# Mutating an antibody Fv against the toxin CcdB

Target, toxin CcdB from Alteromonadaceae: MNQFDVYINPIAKGRVLYPYVCCLQSELLYGLSTRVVCFVTGDATVAFDKVSVPISINDTEFHLCMNVMATIESNRLSDLVCNVIDSRDGIVNAYDALLMGI

Starting Fv: VH: QVQLQQSGPRLVRPSQTLSLTCAISGDSISDDFKLYSWIRQSPSRGLEWLGRTLTSKGLKNKYAVSVESRITVNPDTSRNQFTLQLNSVTPEDTALYYCARIDYEDDDGDAIDYWGQGTLVTVSS VL: QSALTQPASVSGSPGQSITISCTGTSSDGAIIFGVHWYQQHPDKAPKVLLYETSQRASGVSSRFSGSKSGNTASLTISGLQAEDQADYHCQSLTPNGIYVFGGGTKLTVL

Computed backbone of the complex, before any changes:
């Protein structure tokens, strides 16, 4: 379990619009029982440019939505799909735009 | 006690439009957590989800790739019903058509919990 | 064409256990979410047996159970009975927001 791991969204209700979640939490904090995640959508019309990051999952484009976050029990994150560490700079920029106003 | 009652023609000629209606009782088409869908079944392809209409502000209409150029699913909130229109039909569109409800309000999933009675539609000259 | 593959048929004798598989078949290693299982008797609409892989719908016997490993879900029927003779369909949601069904499995009780 690593930072920027992408999992199938464990919240079944949310999968219609958000099929995946991406773990944002630093690995230094994995002693906690929870993980901060953002939701990932395949619908570009709900992804706001400044706070969303395009990623590829199995050669299909999806969008990390930094403005849609949740805290999830770590034991619910079991269906690992991929890791998007290569998008780290975009993720940090979207986080800064969302919360820091930079 | 949700009920889905289908109506529409059972015979359609090639190149015409197949139109079916599903009337809903015991529930509302305007409920944000219900996805009203059309599904068809044939011996050669089995069950085939065709598409759904928008029932909440966050979701758009969605259609199966195989029919997306020919299909429209529309809600009719004033009559508490929704329709299927499938254009330019061929004999390969002959199937048993169902309307259906997906309830995703609970975290128990998005299974189809109610089915209409089914309408066997034959496409033939 | 189908993103989900099921065996076309299975058979068993009364009292036996049988398992029906449902596998994602995309060339990219299909991702299946929670899988739903439907039972369909002749001339009737399908009805849900299991939702979210393993949860039984109301009134469904505990002889029906489900599991998932990787991109393969399984429906197991224990203590097979004559009334279990039916078609069984798996269904899931793809990441693109499209619902897909398996090809269906005809269960014959010998």
């Amino acid at each position: 379990m690593n930072q920027f791991d992408v999992y199938i969204n464990p919240i079944a209700k949310g999968r219609v619009l958000y099929p995946y979640v991406c773990c944002l939490q630093s690995e230094l904090l994995y002693g906690l029982s929870t993980r901060v995640v953002c939701f990932v959508t395949g619908d570009a019309t709900v992804a706001f440019d400044k706070v969303s990051v395009p990623i590829s999952i199995n050669d299909t484009e999806f969008h990390l939505c930094m403005n849609v976050m949740a805290t999830i029990e770590s034991n619910r994150l079991s269906d690992l799909v991929c890791n998007v560490i290569d998008s780290r700079d975009g993720i940090v920029n979207a986080y800064d735009a969302l919360l820091m106003g930079i | 006690q949700v009920q889905l009652q289908q109506s529409g023609p059972r015979l359609v000629r090639p190149s015409q439009t197949l139109s079916l209606t599903c009337a809903i009782s015991g529930d509302s088409i305007s409920d944000d957590f219900k996805l009203y869908s059309w599904i068809r079944q044939s011996p050669s392809r089995g069950l085939e989800w065709l598409g759904r209409t928008l029932t909440s502000k966050g979701l758009k209409n969605k259609y199966a790739v195989s029919v997306e150029s020919r299909i429209t699913v529309n809600p009719d909130t004033s009559r508490n019903q929704f329709t299927l229109q499938l254009n330019s039909v061929t004999p390969e569109d002959t199937a048993l058509y169902y309307c259906a409800r997906i309830d995703y309000e609970d975290d128990d999933g998005d299974a189809i919990d109610y089915w209409g009675q089914g309408t066997l539609v034959t496409v033939s000259s | 064409q189908s993103a989900l593959t099921q065996p076309a048929s299975v058979s068993g004798s009364p009292g036996q256990s049988i398992t029906i598989s449902c596998t994602g078949t995309s060339s990219d290693g299909a991702i299946i979410f929670g899988v739903h299982w439907y039972q369909q008797h002749p001339d009737k609409a399908p009805k849900v047996l299991l939702y979210e892989t393993s949860q039984r719908a109301s009134g469904v016997s505990s002889r029906f159970s489900g599991s998932k490993s990787g991109n393969t879900a399984s429906l197991t029927i224990s203590g097979l009975q004559a009334e279990d003779q039916a078609d069984y369909h798996c269904q899931s949601l793809t990441p693109n927001g499209i619902y897909v069904f398996g090809g269906g499995t005809k269960l014959t009780v010998l």

Numbering is sequential along each chain. Binder residues carry the prefix VH or VL, and all others belong to CcdB.

The site centers on helical Arg15, Val16 and Leu17, flanked by Ile8, Lys13, Pro19 and Tyr20. VL Phe33 lies against Ile8, Arg15 and Pro19, while VL Glu52 forms a salt bridge with Arg15. VH Leu35 and VH Leu59 meet Val16, and the latter also reaches Leu17.

Each round mutates the parent sequence, meaning the best design so far. All structures and outcomes are computed, and none has been measured.

## The VH loops at the edge of the site

Round 1 mutates VH Lys60 to Arg in CDR-H2, where the lysine rests against Thr45. The mutation is predicted to be neutral. Arginine keeps that contact and adds a hydrogen bond to Thr45, which may be worth little if water can satisfy the same groups. The lysine stays.

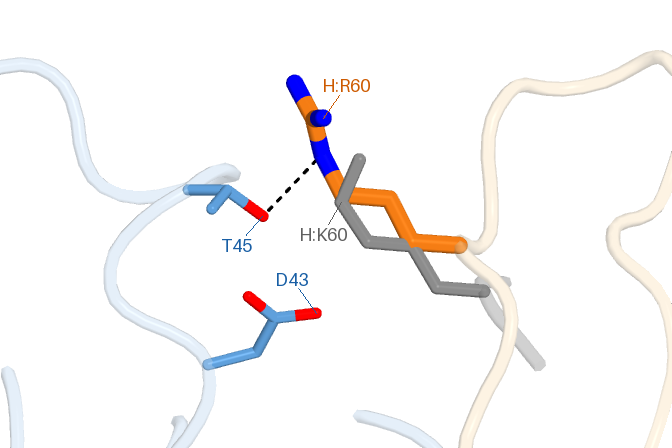
VH Lys60 to Arg near Asp43 and Thr45, with the old side chain gray, the new one orange and target residues blue. Each close-up shows one of several predicted models, with close polar atoms joined by dashes; the text follows the consensus of the predictions, so the two can differ.

Round 2 pairs VH Arg52 to Glu in CDR-H2 with VH Asp107 to Gly in CDR-H3. The arginine grazes Val16, and the aspartate has no lasting target contact. Predicted affinity falls, and the pair is dropped. The variant cannot be placed reliably on CcdB, so its contacts are unknown. Either the charge reversal or the loss of the aspartate could be responsible.

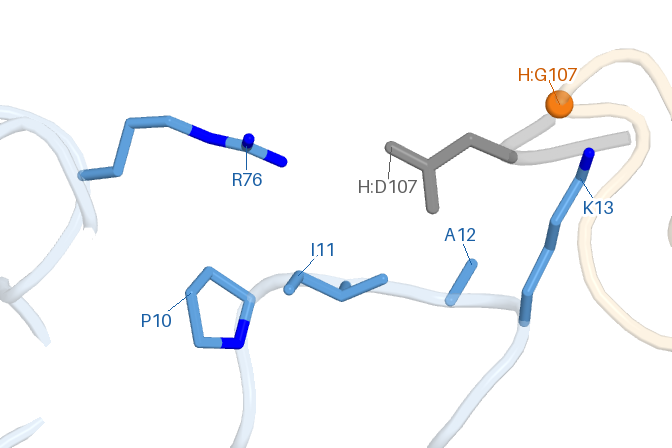
VH Asp107 to Gly, with target residues Pro10 through Lys13 and Arg76.

Round 3 makes two CDR-H3 mutations, VH Glu105 to Gln and VH Asp107 to Ile. Of the old side chains, only the glutamate reaches CcdB, brushing Lys13. The calculation disfavors the pair and yields no dependable complex. Both mutations remove negative charge near Lys13, which might weaken electrostatic attraction.

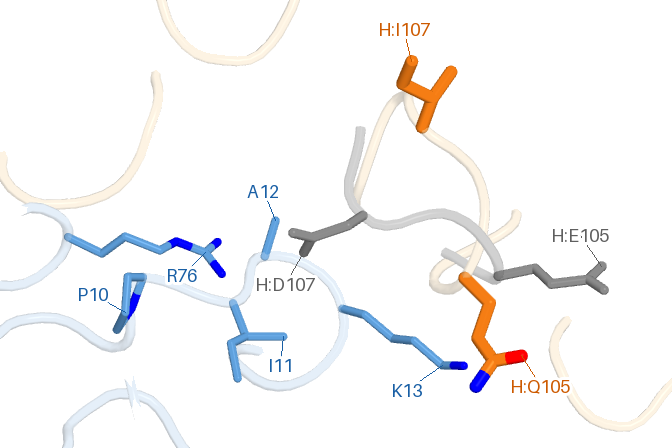
VH Glu105 to Gln and VH Asp107 to Ile, overlaid on the parent pose near Lys13 and Arg76.

## The Pro19–Tyr20 patch and the surrounding loops

Round 4 mutates VL Pro95 to Leu in CDR-L3, where the proline sits against Pro19 and Tyr20. This is predicted to be deleterious, and the binding geometry becomes uncertain. Leucine is also nonpolar, so the likely loss is proline's compact ring or its restraint on the backbone.

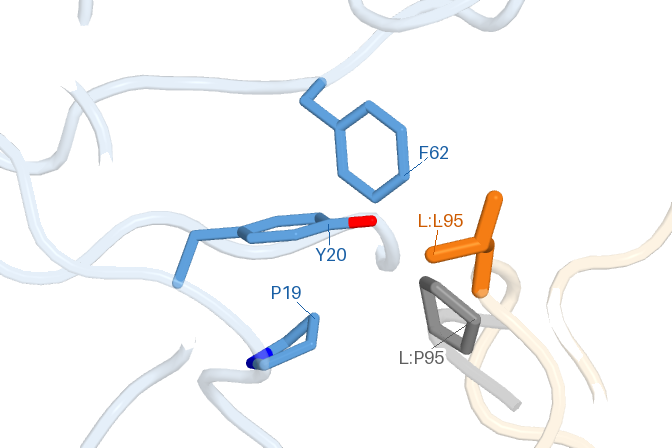
VL Pro95 to Leu beside Pro19, Tyr20 and Phe62.

Round 5 combines VL Glu52 to Met, at the CDR-L2 salt bridge to Arg15, with VL Pro95 to Ile, at the contact with Pro19 and Tyr20. Predicted affinity drops, with no trustworthy pose to inspect. Methionine cannot form a salt bridge, but replacing the proline could explain the result alone.

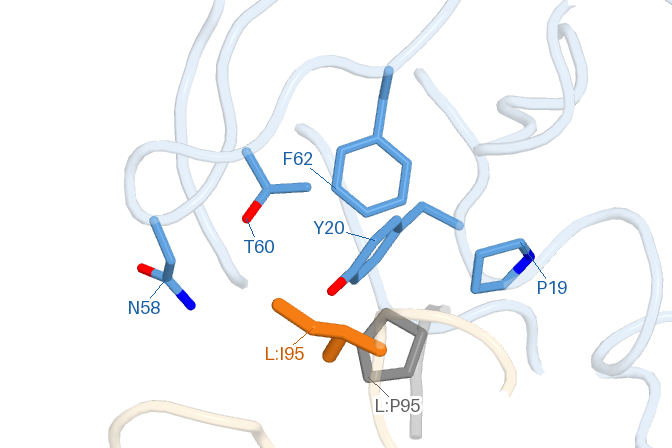
VL Pro95 to Ile among Pro19, Tyr20, Asn58, Thr60 and Phe62.

Round 6 mutates VH Thr55 to Phe, at a CDR-H2 position with no persistent target contact. Predicted affinity is essentially unchanged, and the threonine is retained. The new ring finds no partner either, which probably explains the tolerance. Elsewhere, VL Ile32 picks up Asp79 while VL Leu93 loses Val16.

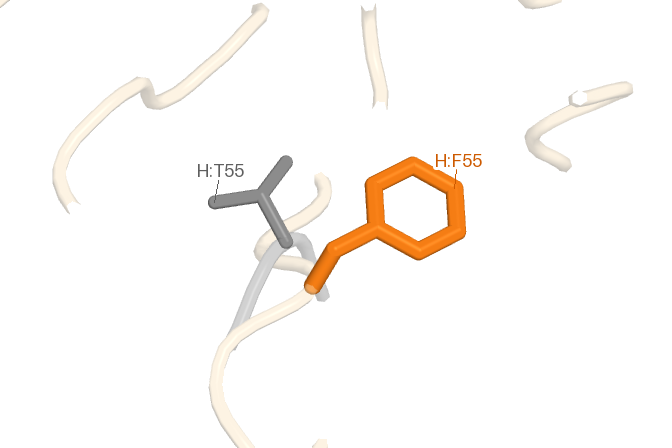
VH Thr55 to Phe, with the parent overlaid on the new pose and no target residue near enough to draw.

Round 7 joins VL Phe33 to Tyr in CDR-L1 with VL Pro95 to Leu. The phenylalanine covers Ile8, Arg15 and Pro19, and the proline meets Pro19 and Tyr20. The pair is disfavored by the calculation, which cannot settle on a complex. Since the leucine is already unfavorable alone, this says little about the added hydroxyl.

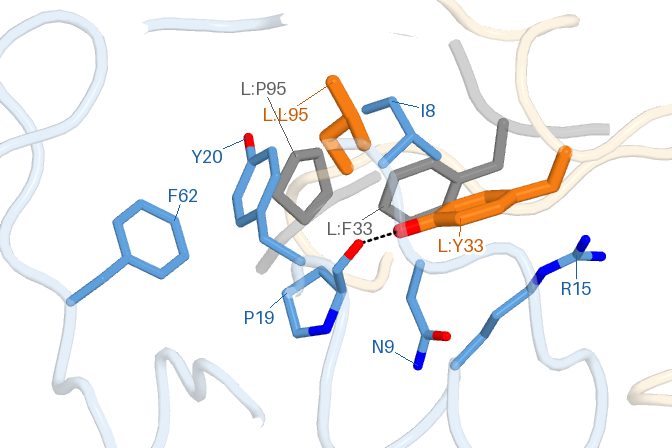
VL Phe33 to Tyr and VL Pro95 to Leu near Ile8, Arg15, Pro19 and Tyr20.

## CDR-H3 and CDR-L1 around Lys13 to Val16

Round 8 mutates only VH Asp107 to Phe, replacing an acid that makes no stable contact with CcdB. The change is predicted to be deleterious and leaves the pose unresolved. Glycine, isoleucine and phenylalanine here have all accompanied a predicted loss. Direct contacts do not explain this, but the aspartate may shape CDR-H3 or attract Lys13 and Arg76 from a distance.

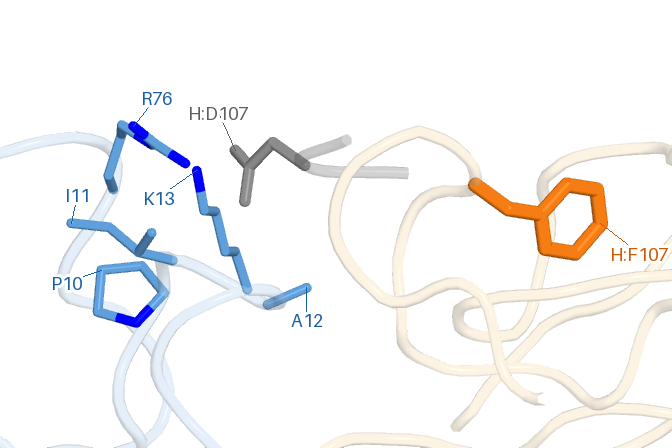
VH Asp107 to Phe, overlaid on the parent pose near Pro10 through Lys13 and Arg76.

Round 9 pairs VH Tyr104 to Gln in CDR-H3 with VL Thr53 to Asp in CDR-L2. The tyrosine leans on Lys13, while the threonine has no regular partner. The computed effect is neutral, so the starting Fv remains the parent sequence. Glutamine settles against Val16 and the aspartate stays unengaged, suggesting that VH position 104 does not need an aromatic ring.

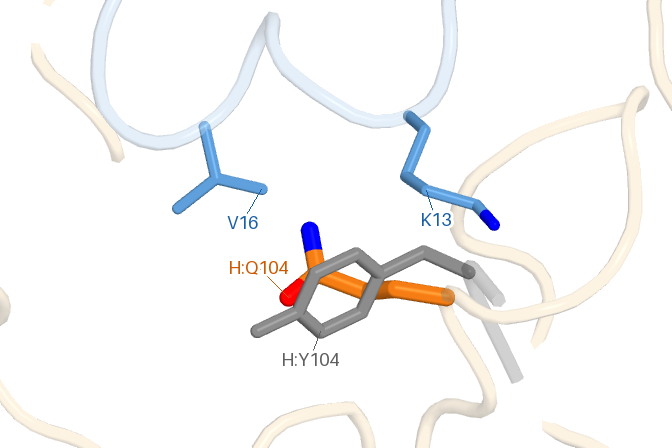
VH Tyr104 to Gln with Lys13 and Val16.

Round 10 combines VH Phe33 to Tyr in CDR-H1 with VL Gly34 to Pro in CDR-L1. The phenylalanine has no consistent target contact, and the glycine only skims Arg15. Predicted affinity rises sharply, and both mutations enter the parent sequence.

The proline now presses against Arg15, while the tyrosine still lacks a partner. VL Ile31 gains Asp79 and VL Phe33 gains Tyr20, although VL Leu93 loses Val16. Proline plausibly offers nonpolar surface to the long arginine side chain and stiffens CDR-L1 in a shape that fits. The contacts point toward it, but neither mutation is tested alone.

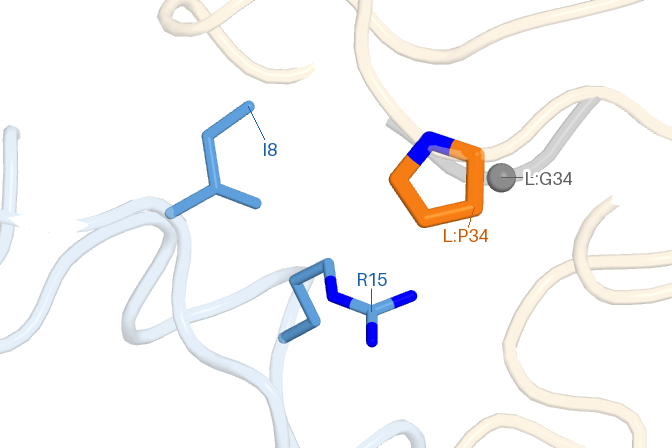
VL Gly34 to Pro beside Ile8 and Arg15.

Round 11 mutates VH Tyr104 to Asp and VL Phe33 to Ile. In the new parent sequence, the tyrosine rests on Val16 and the phenylalanine spans Ile8, Arg15, Pro19 and Tyr20. The calculation strongly disfavors the pair.

Aspartate contacts Gly14 and Val16 and hydrogen-bonds to the Gly14 backbone. Isoleucine, however, hardly reaches Ile8, while VL Ile31 loses Asp79 and VL Pro95 loses a contact with Phe62. Removing the broad aromatic ring probably costs more than the hydrogen bond can repay.

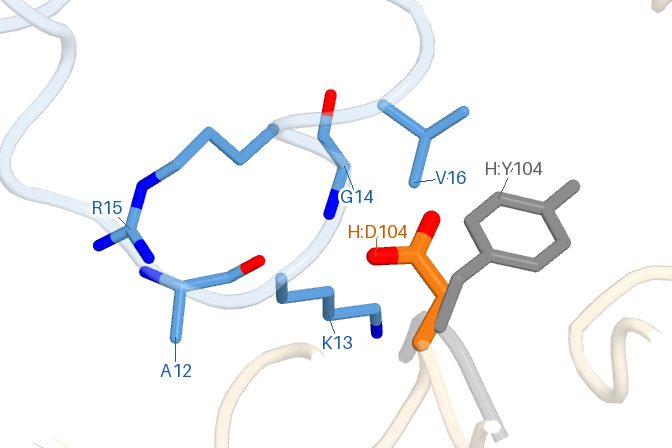
VH Tyr104 to Asp alongside target residues Ala12 through Val16.

Round 12 mutates VH Tyr104 to Glu alone, again replacing the ring that lies on Val16. The mutation is predicted to be beneficial and joins the parent sequence.

Glutamate makes only glancing contacts along Ala12 through Val16. Around it, VH Tyr33 gains Lys13 and VL Leu93 recovers Val16, while packing is lost between VH Lys60 and Thr45 and between VL Glu52 and Ala12. A flexible acid may suit the positive charge of Lys13 and Arg15 even without a salt bridge, and removing the ring may let neighboring residues settle.

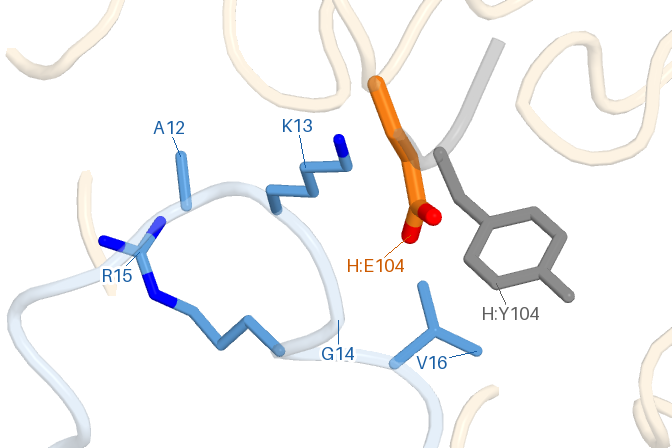
VH Tyr104 to Glu alongside target residues Ala12 through Val16.

Round 13 makes two CDR-H1 mutations, VH Tyr33 to Met and VH Leu35 to Tyr. The old tyrosine lies against Lys13, and the leucine by now scarcely reaches Val16. Predicted affinity falls, so neither is kept. Methionine still meets Lys13 and the new tyrosine contacts Val16 more fully, so the contacts leave this loss unexplained.

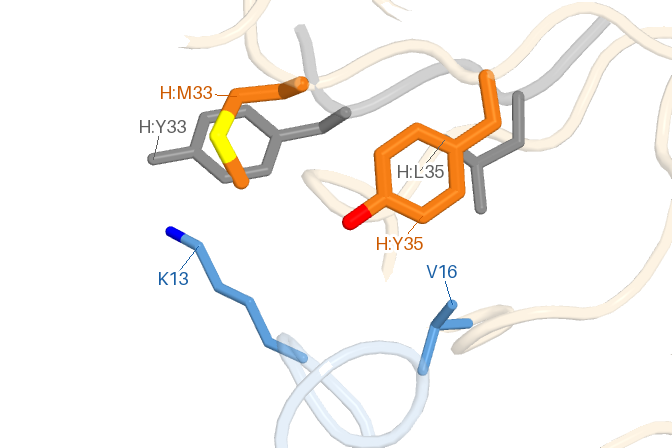
VH Tyr33 to Met and VH Leu35 to Tyr with Lys13 and Val16.

## From the Ile8–Asp79 flank to the central helix

Round 14 pairs VH Glu104 to Ile with VL Ile31 to Leu. The glutamate skirts Ala12 through Val16, and the CDR-L1 isoleucine sits against Ile8 and Asp79. The pair is predicted to be strongly deleterious.

VH Ile104 only brushes Lys13 and Val16, and VL Leu31 disengages, with VL Ile32 taking up Ile8. The parent's salt bridge from framework VL Lys68 to Asp79 disappears, as does the contact of VL Leu93 with Val16. Lost charge in VH, altered branching in VL, or both could be the cause.

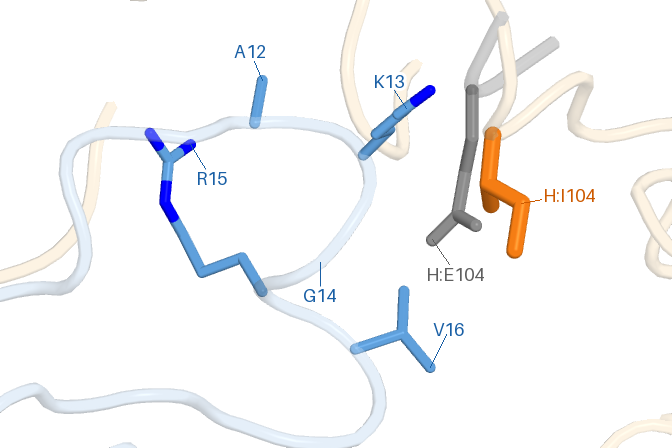
VH Glu104 to Ile near target residues Ala12 through Val16.

Round 15 mutates VH Asp106 to Glu, at a CDR-H3 position with no sustained target contact. The calculation is indifferent, and the aspartate stays. Glutamate finds no partner either and preserves the charge, which likely explains the small difference.

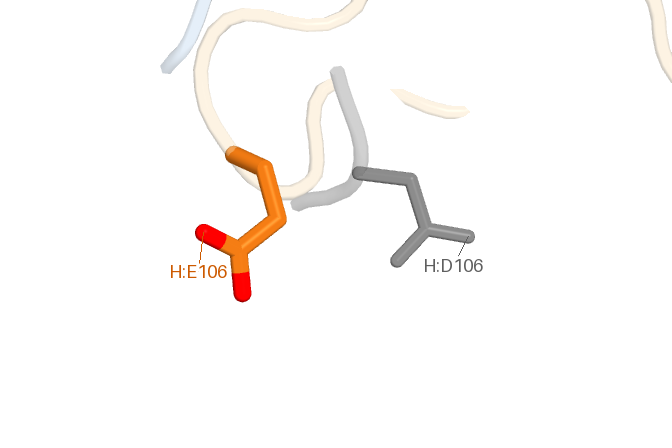
VH Asp106 to Glu, with the parent overlaid on the new pose and no target residue within drawing range.

Round 16 combines VH Leu35 to Val with VL Ile31 to Pro. The leucine grazes Val16, while the isoleucine contacts Ile8 and Asp79. Predicted affinity holds about level, and the parent sequence stands.

Valine loses touch with CcdB, but proline keeps both partners and adds Leu80 and Val81. Packing also returns between VH Lys60 and Thr45 and between VL Glu52 and Ala12. Gains and losses may cancel, or these peripheral contacts may contribute little.

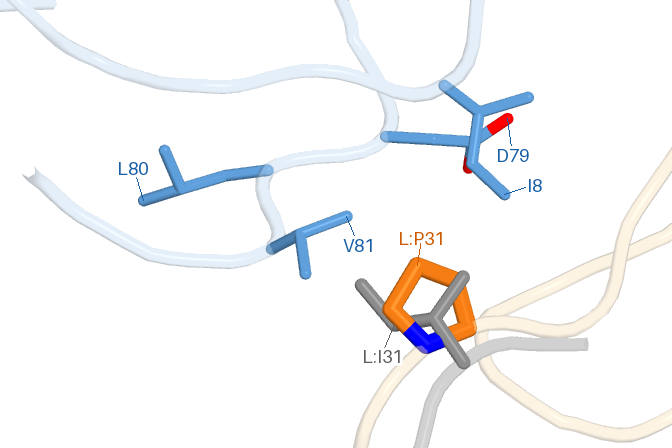
VL Ile31 to Pro with Ile8, Asp79, Leu80 and Val81.

Round 17 mutates VL Leu93 to Lys in CDR-L3, where the leucine nestles against Arg15 and Val16. Predicted affinity falls steeply. Lysine keeps only faint contact with either residue. VL Ile31 loses Ile8 and Asp79, VL Ile32 moves onto Ile8, and the VL Lys68 salt bridge breaks. A positive charge beside Arg15 probably adds repulsion while removing nonpolar packing, unsettling the wider VL face.

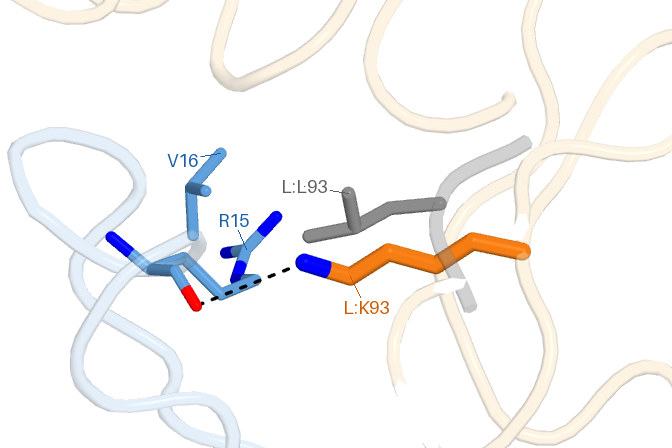
VL Leu93 to Lys beside Arg15 and Val16.

## The interface as a whole

The best design is the parent sequence from round 12, carrying VH Phe33 to Tyr, VH Tyr104 to Glu and VL Gly34 to Pro. The calculation strongly favors it over the start and models its interface with confidence.

Final Fv: VH: QVQLQQSGPRLVRPSQTLSLTCAISGDSISDDYKLYSWIRQSPSRGLEWLGRTLTSKGLKNKYAVSVESRITVNPDTSRNQFTLQLNSVTPEDTALYYCARIDEEDDDGDAIDYWGQGTLVTVSS VL: QSALTQPASVSGSPGQSITISCTGTSSDGAIIFPVHWYQQHPDKAPKVLLYETSQRASGVSSRFSGSKSGNTASLTISGLQAEDQADYHCQSLTPNGIYVFGGGTKLTVL

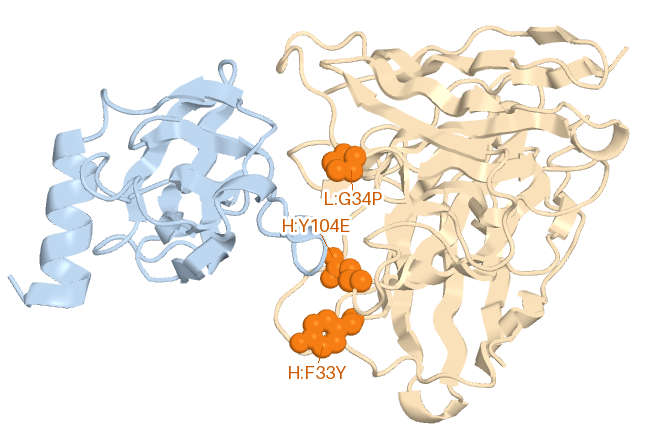
The final complex, with CcdB pale blue, the Fv pale orange and side chains that differ from the start as orange spheres.

The predictions favor a binder that surrounds Arg15 with nonpolar side chains and offers its charge an acid. VL supplies both: a broad aromatic ring at VL Phe33, a compact rigid one at VL Pro34, an aliphatic chain at VL Leu93 and a carboxylate at VL Glu52. On the flanks, VL Pro95 fits against Tyr20 and Phe62, and VL Lys68 pairs with Asp79. VL position 31 appears to need a shape that holds Ile8 and Asp79, as isoleucine and proline do.

In the final model, VH Tyr33 meets Lys13, VH Leu59 meets Leu17 and VH Lys60 hydrogen-bonds to Thr45. The calculation prefers an acidic CDR-H3, with VH Glu104 and VH Asp107, despite their sparse direct contacts.

The predictions argue against a positive charge at VL position 93, a larger aliphatic residue in place of VL Pro95, and a nonpolar replacement for VH Asp107. Paired mutations also suggest keeping the ring of VL Phe33. Extra contacts at the rim bring no clear predicted gain, so the fit around Arg15 and Val16 comes first.